The target, a GNAT family acetyltransferase from Lachnospiraceae, is represented by the sequence: MVQRKDLLHLSFYEKSPYLGSDGPLRYRIEKSEEGEDDAKKKVMKVTIWPGPFSFDKTPEEKMSSVNFEFKEEALDEIAKWISEKSSEMKES

The starting binder, a 113-residue nanobody (VHH), has the sequence: DVQLQASGGGSVQAGGSLRLSCVASQNGSWSLLHGWYRQVPGSQRERVALIFGGFITIAGSVEGRFTISRDNAKNSIYLQMNNLKPEDSAVYYCRASDLREYWGQGTQVTVSS

The site combines a helical face of the target (W81, K85, E88 and M89) with strand residues including I48, W49, S64, V66 and F68. Target loops contribute P24, P50, E61 to M63, and K90 to S92. Numbering is sequential along each chain and follows no antibody scheme. All structures and effects on binding described here are computed rather than measured.

In the starting complex, the binder's CDR2 sets F52 against target I48, W49, P50, S64 and M89, and F55 against target P50 and M89. Its framework residues R47 and L50 meet the end of the helix. In CDR3, R95 forms a salt bridge with target E88, and L99 rests on target V66 and F68. Each variant is built from and compared with the parent, meaning the best design so far.

As a result of G53T, predicted affinity decreases sharply. The CDR2 glycine only grazes target P50 and K62, and with threonine the binder can no longer be placed reliably. A β-branched residue may crowd this spot or restrict the loop, but there are no dependable new contacts against which to check either idea.

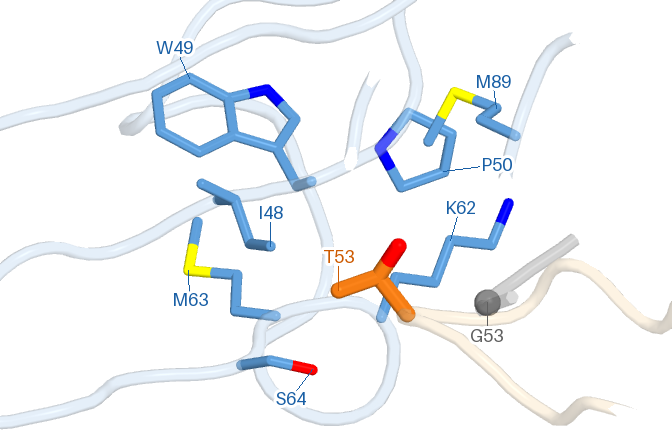
The G53T swap near target P50, K62 and M63, with the old residue in gray, the new side chain in orange and target residues in blue. Dashes in these pictures mark polar contacts in a single prediction; the text goes by what most predictions agree on, which may be fewer bonds.

The binder with S97G is predicted to be a far weaker hit than the parent. S97, in CDR3, hydrogen-bonds to target K85, whereas the glycine variant yields no trustworthy complex. Glycine both removes the hydroxyl and frees the backbone, so the loss cannot be assigned to the hydrogen bond alone.

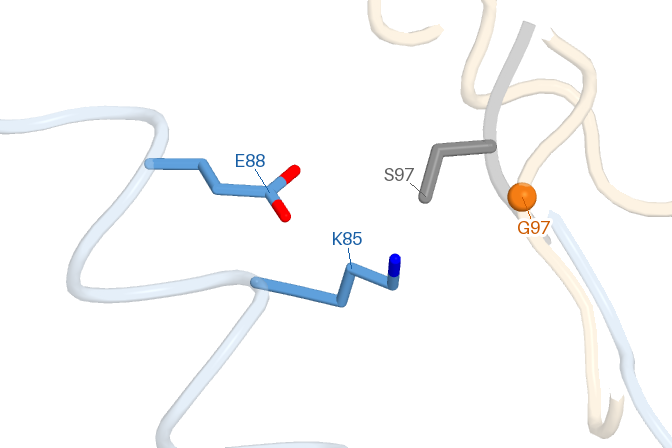
The S97G swap beside target K85 and E88.

Relative to the parent, T57I seems to favor complex formation in the prediction. The CDR2 threonine scarcely reaches target M89 and E91, while isoleucine lies against M89, K90 and E91. Binder L33 also gains contact with target E88. Isoleucine keeps the β-branch but offers more hydrocarbon, which probably suits methionine and the aliphatic stems of the charged residues. T57I is carried forward.

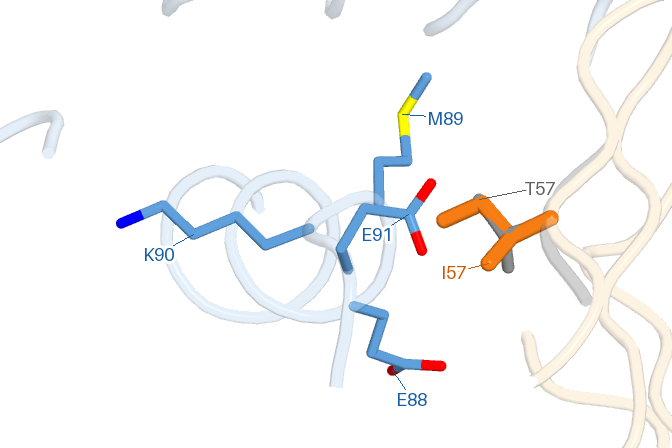
The T57I swap with target M89, K90 and E91.

When L33Y is put into the binder, predicted affinity holds. The CDR1 leucine sits against target K85 and E88. Tyrosine keeps these contacts, extends to M89 and hydrogen-bonds to the K85 backbone. The cost of taking its hydroxyl out of water may offset these additions, and the parent retains leucine.

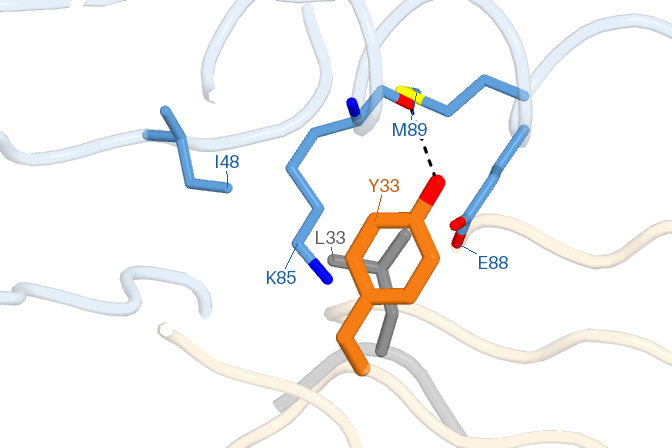
The L33Y swap among target I48, K85, E88 and M89.

As a result of S97D, modelled affinity decreases steeply. Aspartate might be expected to turn the serine's hydrogen bond with target K85 into a salt bridge, yet no reliable binding mode emerges. Target E88 is also close, so charge repulsion is a plausible cause, as is the cost of burying a carboxylate.

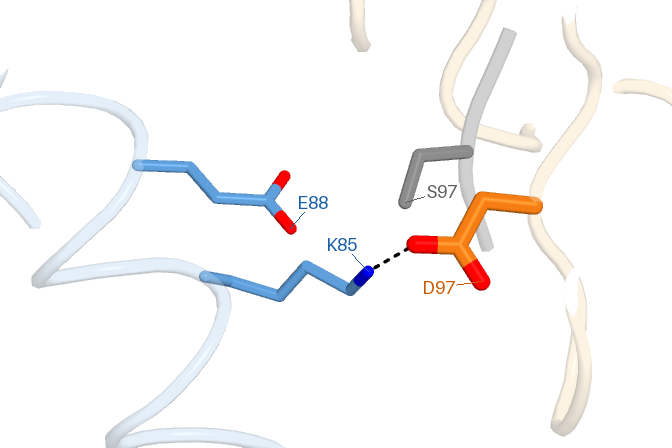
The S97D swap beside target K85 and E88.

The binder with S31N is a stronger predicted hit than the parent. Serine at this CDR1 position hydrogen-bonds to the backbone of target M63, while its own backbone bonds to target S64. Asparagine preserves this arrangement, adds bonds to the backbone of target E61 and K62, and nestles along that loop. The longer amide appears better able to reach the loop's peptide groups. S31N joins T57I in the parent.

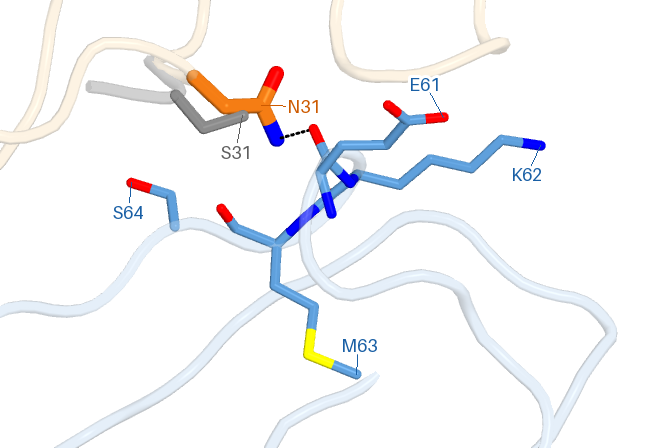
The S31N swap along target E61, K62, M63 and S64.

Relative to the parent, L33H is predicted to disfavor complex formation strongly. Leucine's packing against target K85 and E88 gives way to a complex too uncertain to interpret. Since tyrosine is tolerated, a ring as such is unlikely to be the obstacle. More probably, the polar imidazole is a poor match for the hydrocarbon portions of the helix side chains.

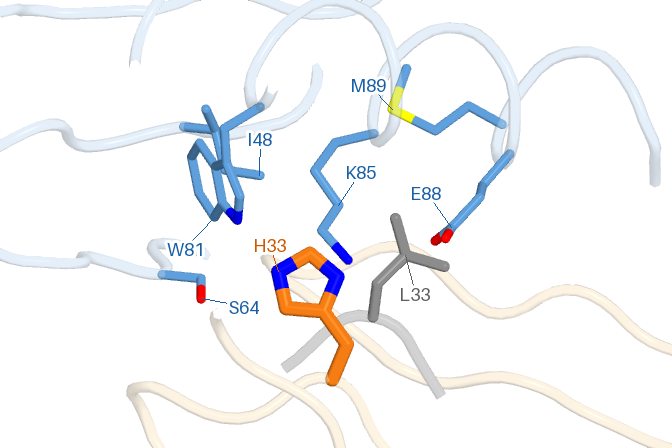
The L33H swap with target I48, W81, K85, E88 and M89.

When L33F/I57F/L99E is put into the binder, computed affinity falls far below the parent's. F33 adds target M89 to the leucine's contacts, but F57 gives up target M89 and K90, keeping only E91. In CDR3, L99 covers target V66, F68 and W81, whereas glutamate retains V66 alone. The lost hydrophobic packing at binder positions 57 and 99 is a likely cause, although this variant does not separate the swaps.

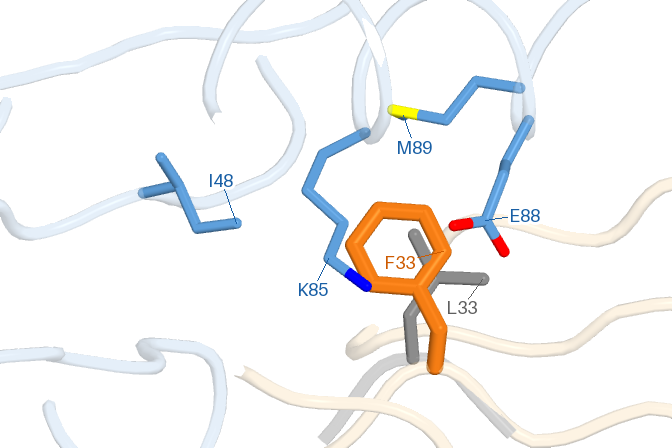
The L33F swap of L33F/I57F/L99E, with target I48, K85, E88 and M89.

As a result of I57L/S97D/D98Q, expected affinity decreases greatly. In the parent, I57 lies along target M89 to E91, S97 bonds to target K85, and the backbone of CDR3 residue D98 bonds to target W81 and K85. The variant has no dependable placement. S97D is damaging by itself and could suffice to explain this, leaving the other swaps unresolved.

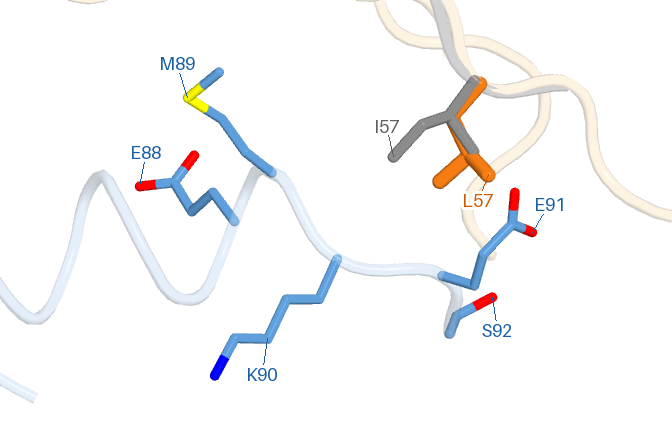
The I57L swap laid onto the parent's pose, near target M89, K90 and E91.

The binder with G53I is modelled as a much weaker hit than the parent. As with threonine, replacing the glycine that skims target P50 and K62 leaves the binder's position uncertain. A polar and a nonpolar side chain thus fare alike, suggesting that this parent has difficulty with the added bulk or backbone restriction.

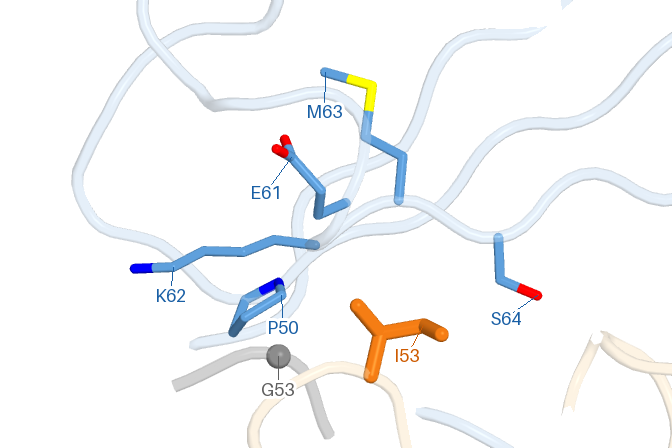
The G53I swap near target P50, K62 and M63.

Relative to the parent, S29G/I57Y/D98H seems to disfavor the predicted complex heavily. S29, in CDR1, has no persistent target partner, while I57 packs along target M89 to E91 and D98 holds the target helix through its backbone. No credible arrangement is found for the variant, so the contacts cannot identify the responsible swap.

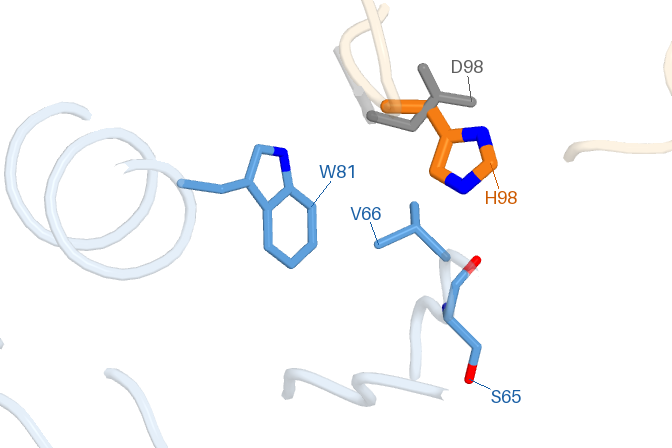
The D98H swap laid onto the parent's pose, near target S65, V66 and W81.

When L33F alone is put into the binder, predicted affinity rises. Phenylalanine keeps the leucine's contacts with target K85 and E88 and adds I48 and M89, spanning helix and strand. Comparison with tyrosine and histidine suggests that this surface rewards a ring most when it carries no polar group. The result also points to I57F, L99E or both as the liability in the earlier combination. The parent becomes S31N/L33F/T57I.

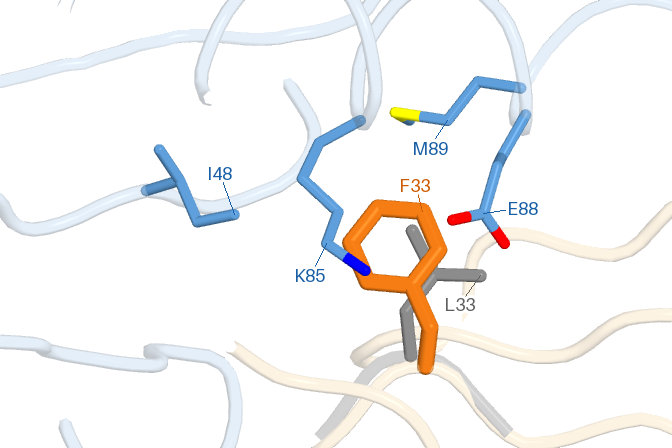
The L33F swap among target I48, K85, E88 and M89.

With F55Y, computed affinity holds at about the parent's level. Either ring at this CDR2 position rests against target P24, P50 and M89, and tyrosine adds a hydrogen bond to the M89 backbone. As at binder position 33, the new bond brings no clear advantage, perhaps because it merely replaces one with water. Phenylalanine stays.

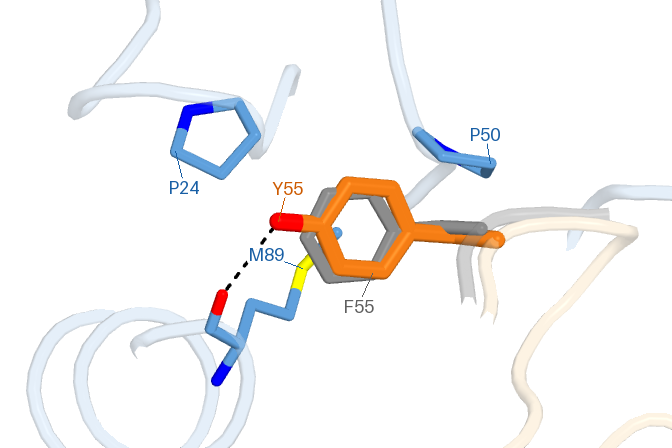
The F55Y swap with target P24, P50 and M89.

The binder with F55L is predicted to be a weaker hit than the parent. Leucine still touches target P50 and M89 but no longer reaches P24. Elsewhere, binder L50 loses target E88, and binder I57 and R47 lose their contacts with target K90, although R47 gains packing against E91. Aromatic faces pair well with proline rings, and a ring here may also steady the neighboring interface.

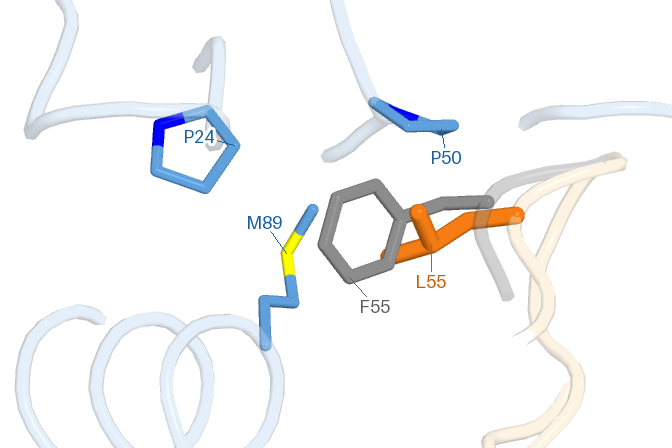
The F55L swap with target P24, P50 and M89.

Relative to the parent, D98R seems to leave modelled complex formation unaffected. The hydrogen bonds to target W81 and K85 come from the binder's backbone and survive the swap, while arginine adds contact with target V66. Tolerance of a charge reversal suggests that the main chain does most of the work here. The parent keeps aspartate.

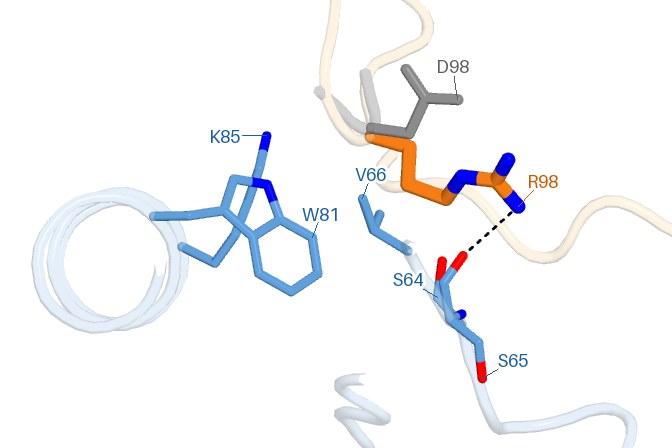
The D98R swap near target V66, W81 and K85.

When G53I/F55Y/L99P is put into the binder, predicted affinity falls sharply. I53 now lies against target P50, K62 and M63, and Y55 again bonds to the target M89 backbone. Proline, however, gives up the leucine's contacts with target V66, F68 and W81. Binder D98 trades its backbone bonds to target W81 and K85 for a salt bridge with K85, and binder N31 loses its backbone bond to target S64. Proline lacks an amide hydrogen and constrains the chain, so it may distort CDR3, but G53I is also harmful alone and could share the blame.

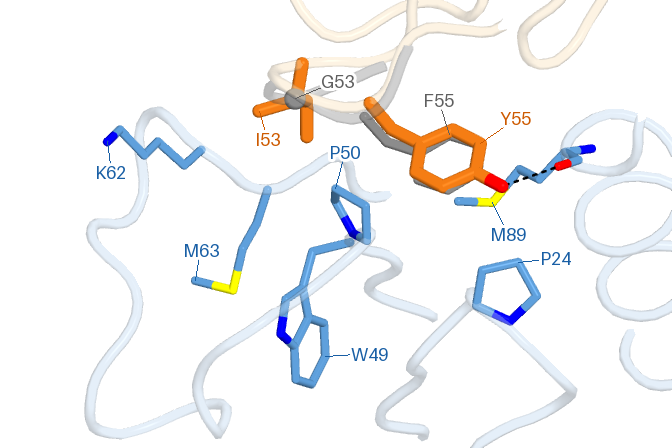
The F55Y and G53I swaps with target P24, P50, K62, M63 and M89.

As a result of N31Q/G53Y/R95N, expected affinity decreases by a wide margin. The swaps lengthen the amide fitted to target E61 to M63, place a large ring near target P50 and K62, and remove the arginine paired with target E88. Any of these could be costly, and the complex is too poorly defined to distinguish them.

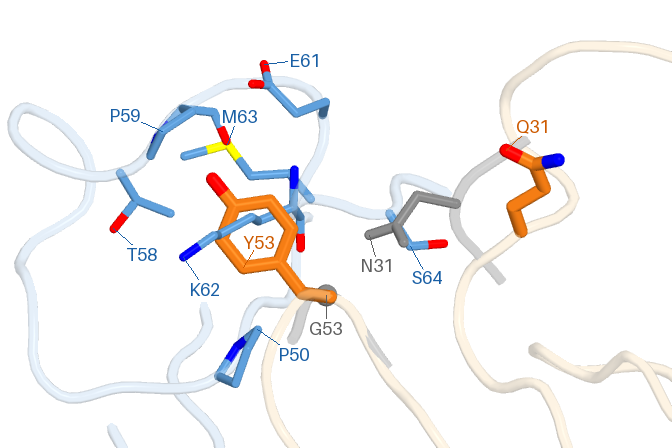
The N31Q and G53Y swaps laid onto the parent's pose, near target P50 and E61 to S64.

The binder with L50R is a far weaker computed hit than the parent. Leucine, at the start of CDR2, leans on target E88. Arginine instead hydrogen-bonds to the backbone of target E88 and K90, while binder R47 loses its bonds to those same residues and binder I57 loses contact with K90. The new arginine thus appears to displace an existing one while sacrificing packing.

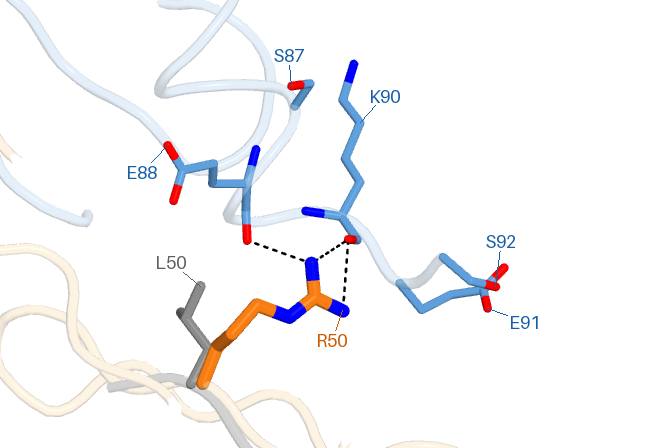
The L50R swap near target E88, K90 and E91.

Relative to the parent, L50F/G53I/S97A is predicted to favor complex formation. F50 keeps the leucine's contact with target E88 and adds M89, and I53 packs against target P50, K62 and M63, where glycine offers little. A97 gives up the hydrogen bond to target K85 and only brushes it, while binder N31 no longer packs against target M63. The serine hydroxyl is therefore dispensable in this setting. G53I, so unfavorable alone in an earlier parent, is now accommodated, possibly because the other changes adjust how the binder sits. No single swap can be credited, and all three are carried forward.

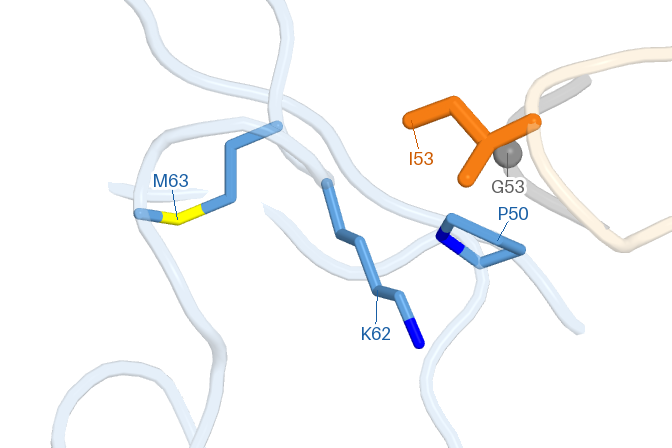
The G53I swap of L50F/G53I/S97A, with target P50, K62 and M63.

The best design overall is S31N/L33F/L50F/G53I/T57I/S97A, which has a confidently modelled interface and is predicted to bind far better than the starting nanobody. Its sequence is: DVQLQASGGGSVQAGGSLRLSCVASQNGSWNLFHGWYRQVPGSQRERVAFIFIGFIIIAGSVEGRFTISRDNAKNSIYLQMNNLKPEDSAVYYCRAADLREYWGQGTQVTVSS

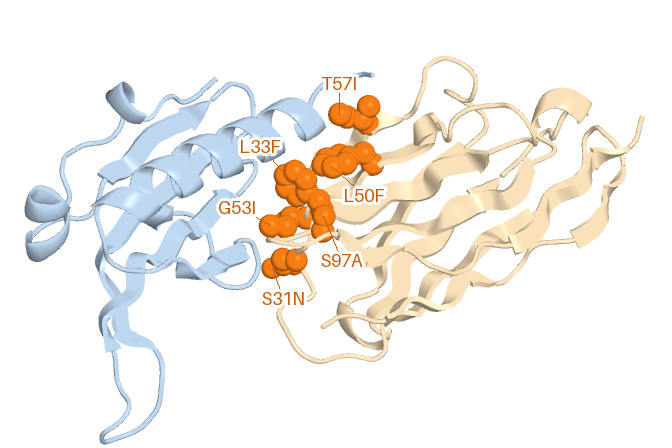
The whole final complex, with the target in pale blue, the binder in pale orange and the side chains that differ from the start as orange spheres.

Taken together, the predictions favor a binder that surrounds target M89 and the adjoining I48 and P50 with nonpolar side chains. Binder F33, F50, F52, F55 and I57 all reach M89. Single swaps support phenylalanine at 33, an aromatic ring at 55 and isoleucine at 57, whereas the case for F50 rests on a combination and that for F52 on contacts alone. Binder L99 covers a second patch at target V66, F68 and W81. Around this packing, the favored polar contacts mostly involve backbone: binder N31 with the target's E61 to S64 stretch, binder R47 with target E88 and K90, and the main chain of binder position 98, which accepts either aspartate or arginine, with target W81 and K85. Binder R95 adds a salt bridge to target E88.

On the binder, the predictions disfavor histidine at 33, arginine at 50, leucine at 55, and glycine or aspartate at 97, where the small, neutral serine and alanine both appear in favored designs. Glutamate and proline at 99 are suspect, though seen only in combinations, and extra hydrogen bonds from tyrosine bring no evident gain. Replacing glycine at 53 by itself is unfavorable in both cases tried, and isoleucine is favored there only in the design that also carries F33, F50 and A97.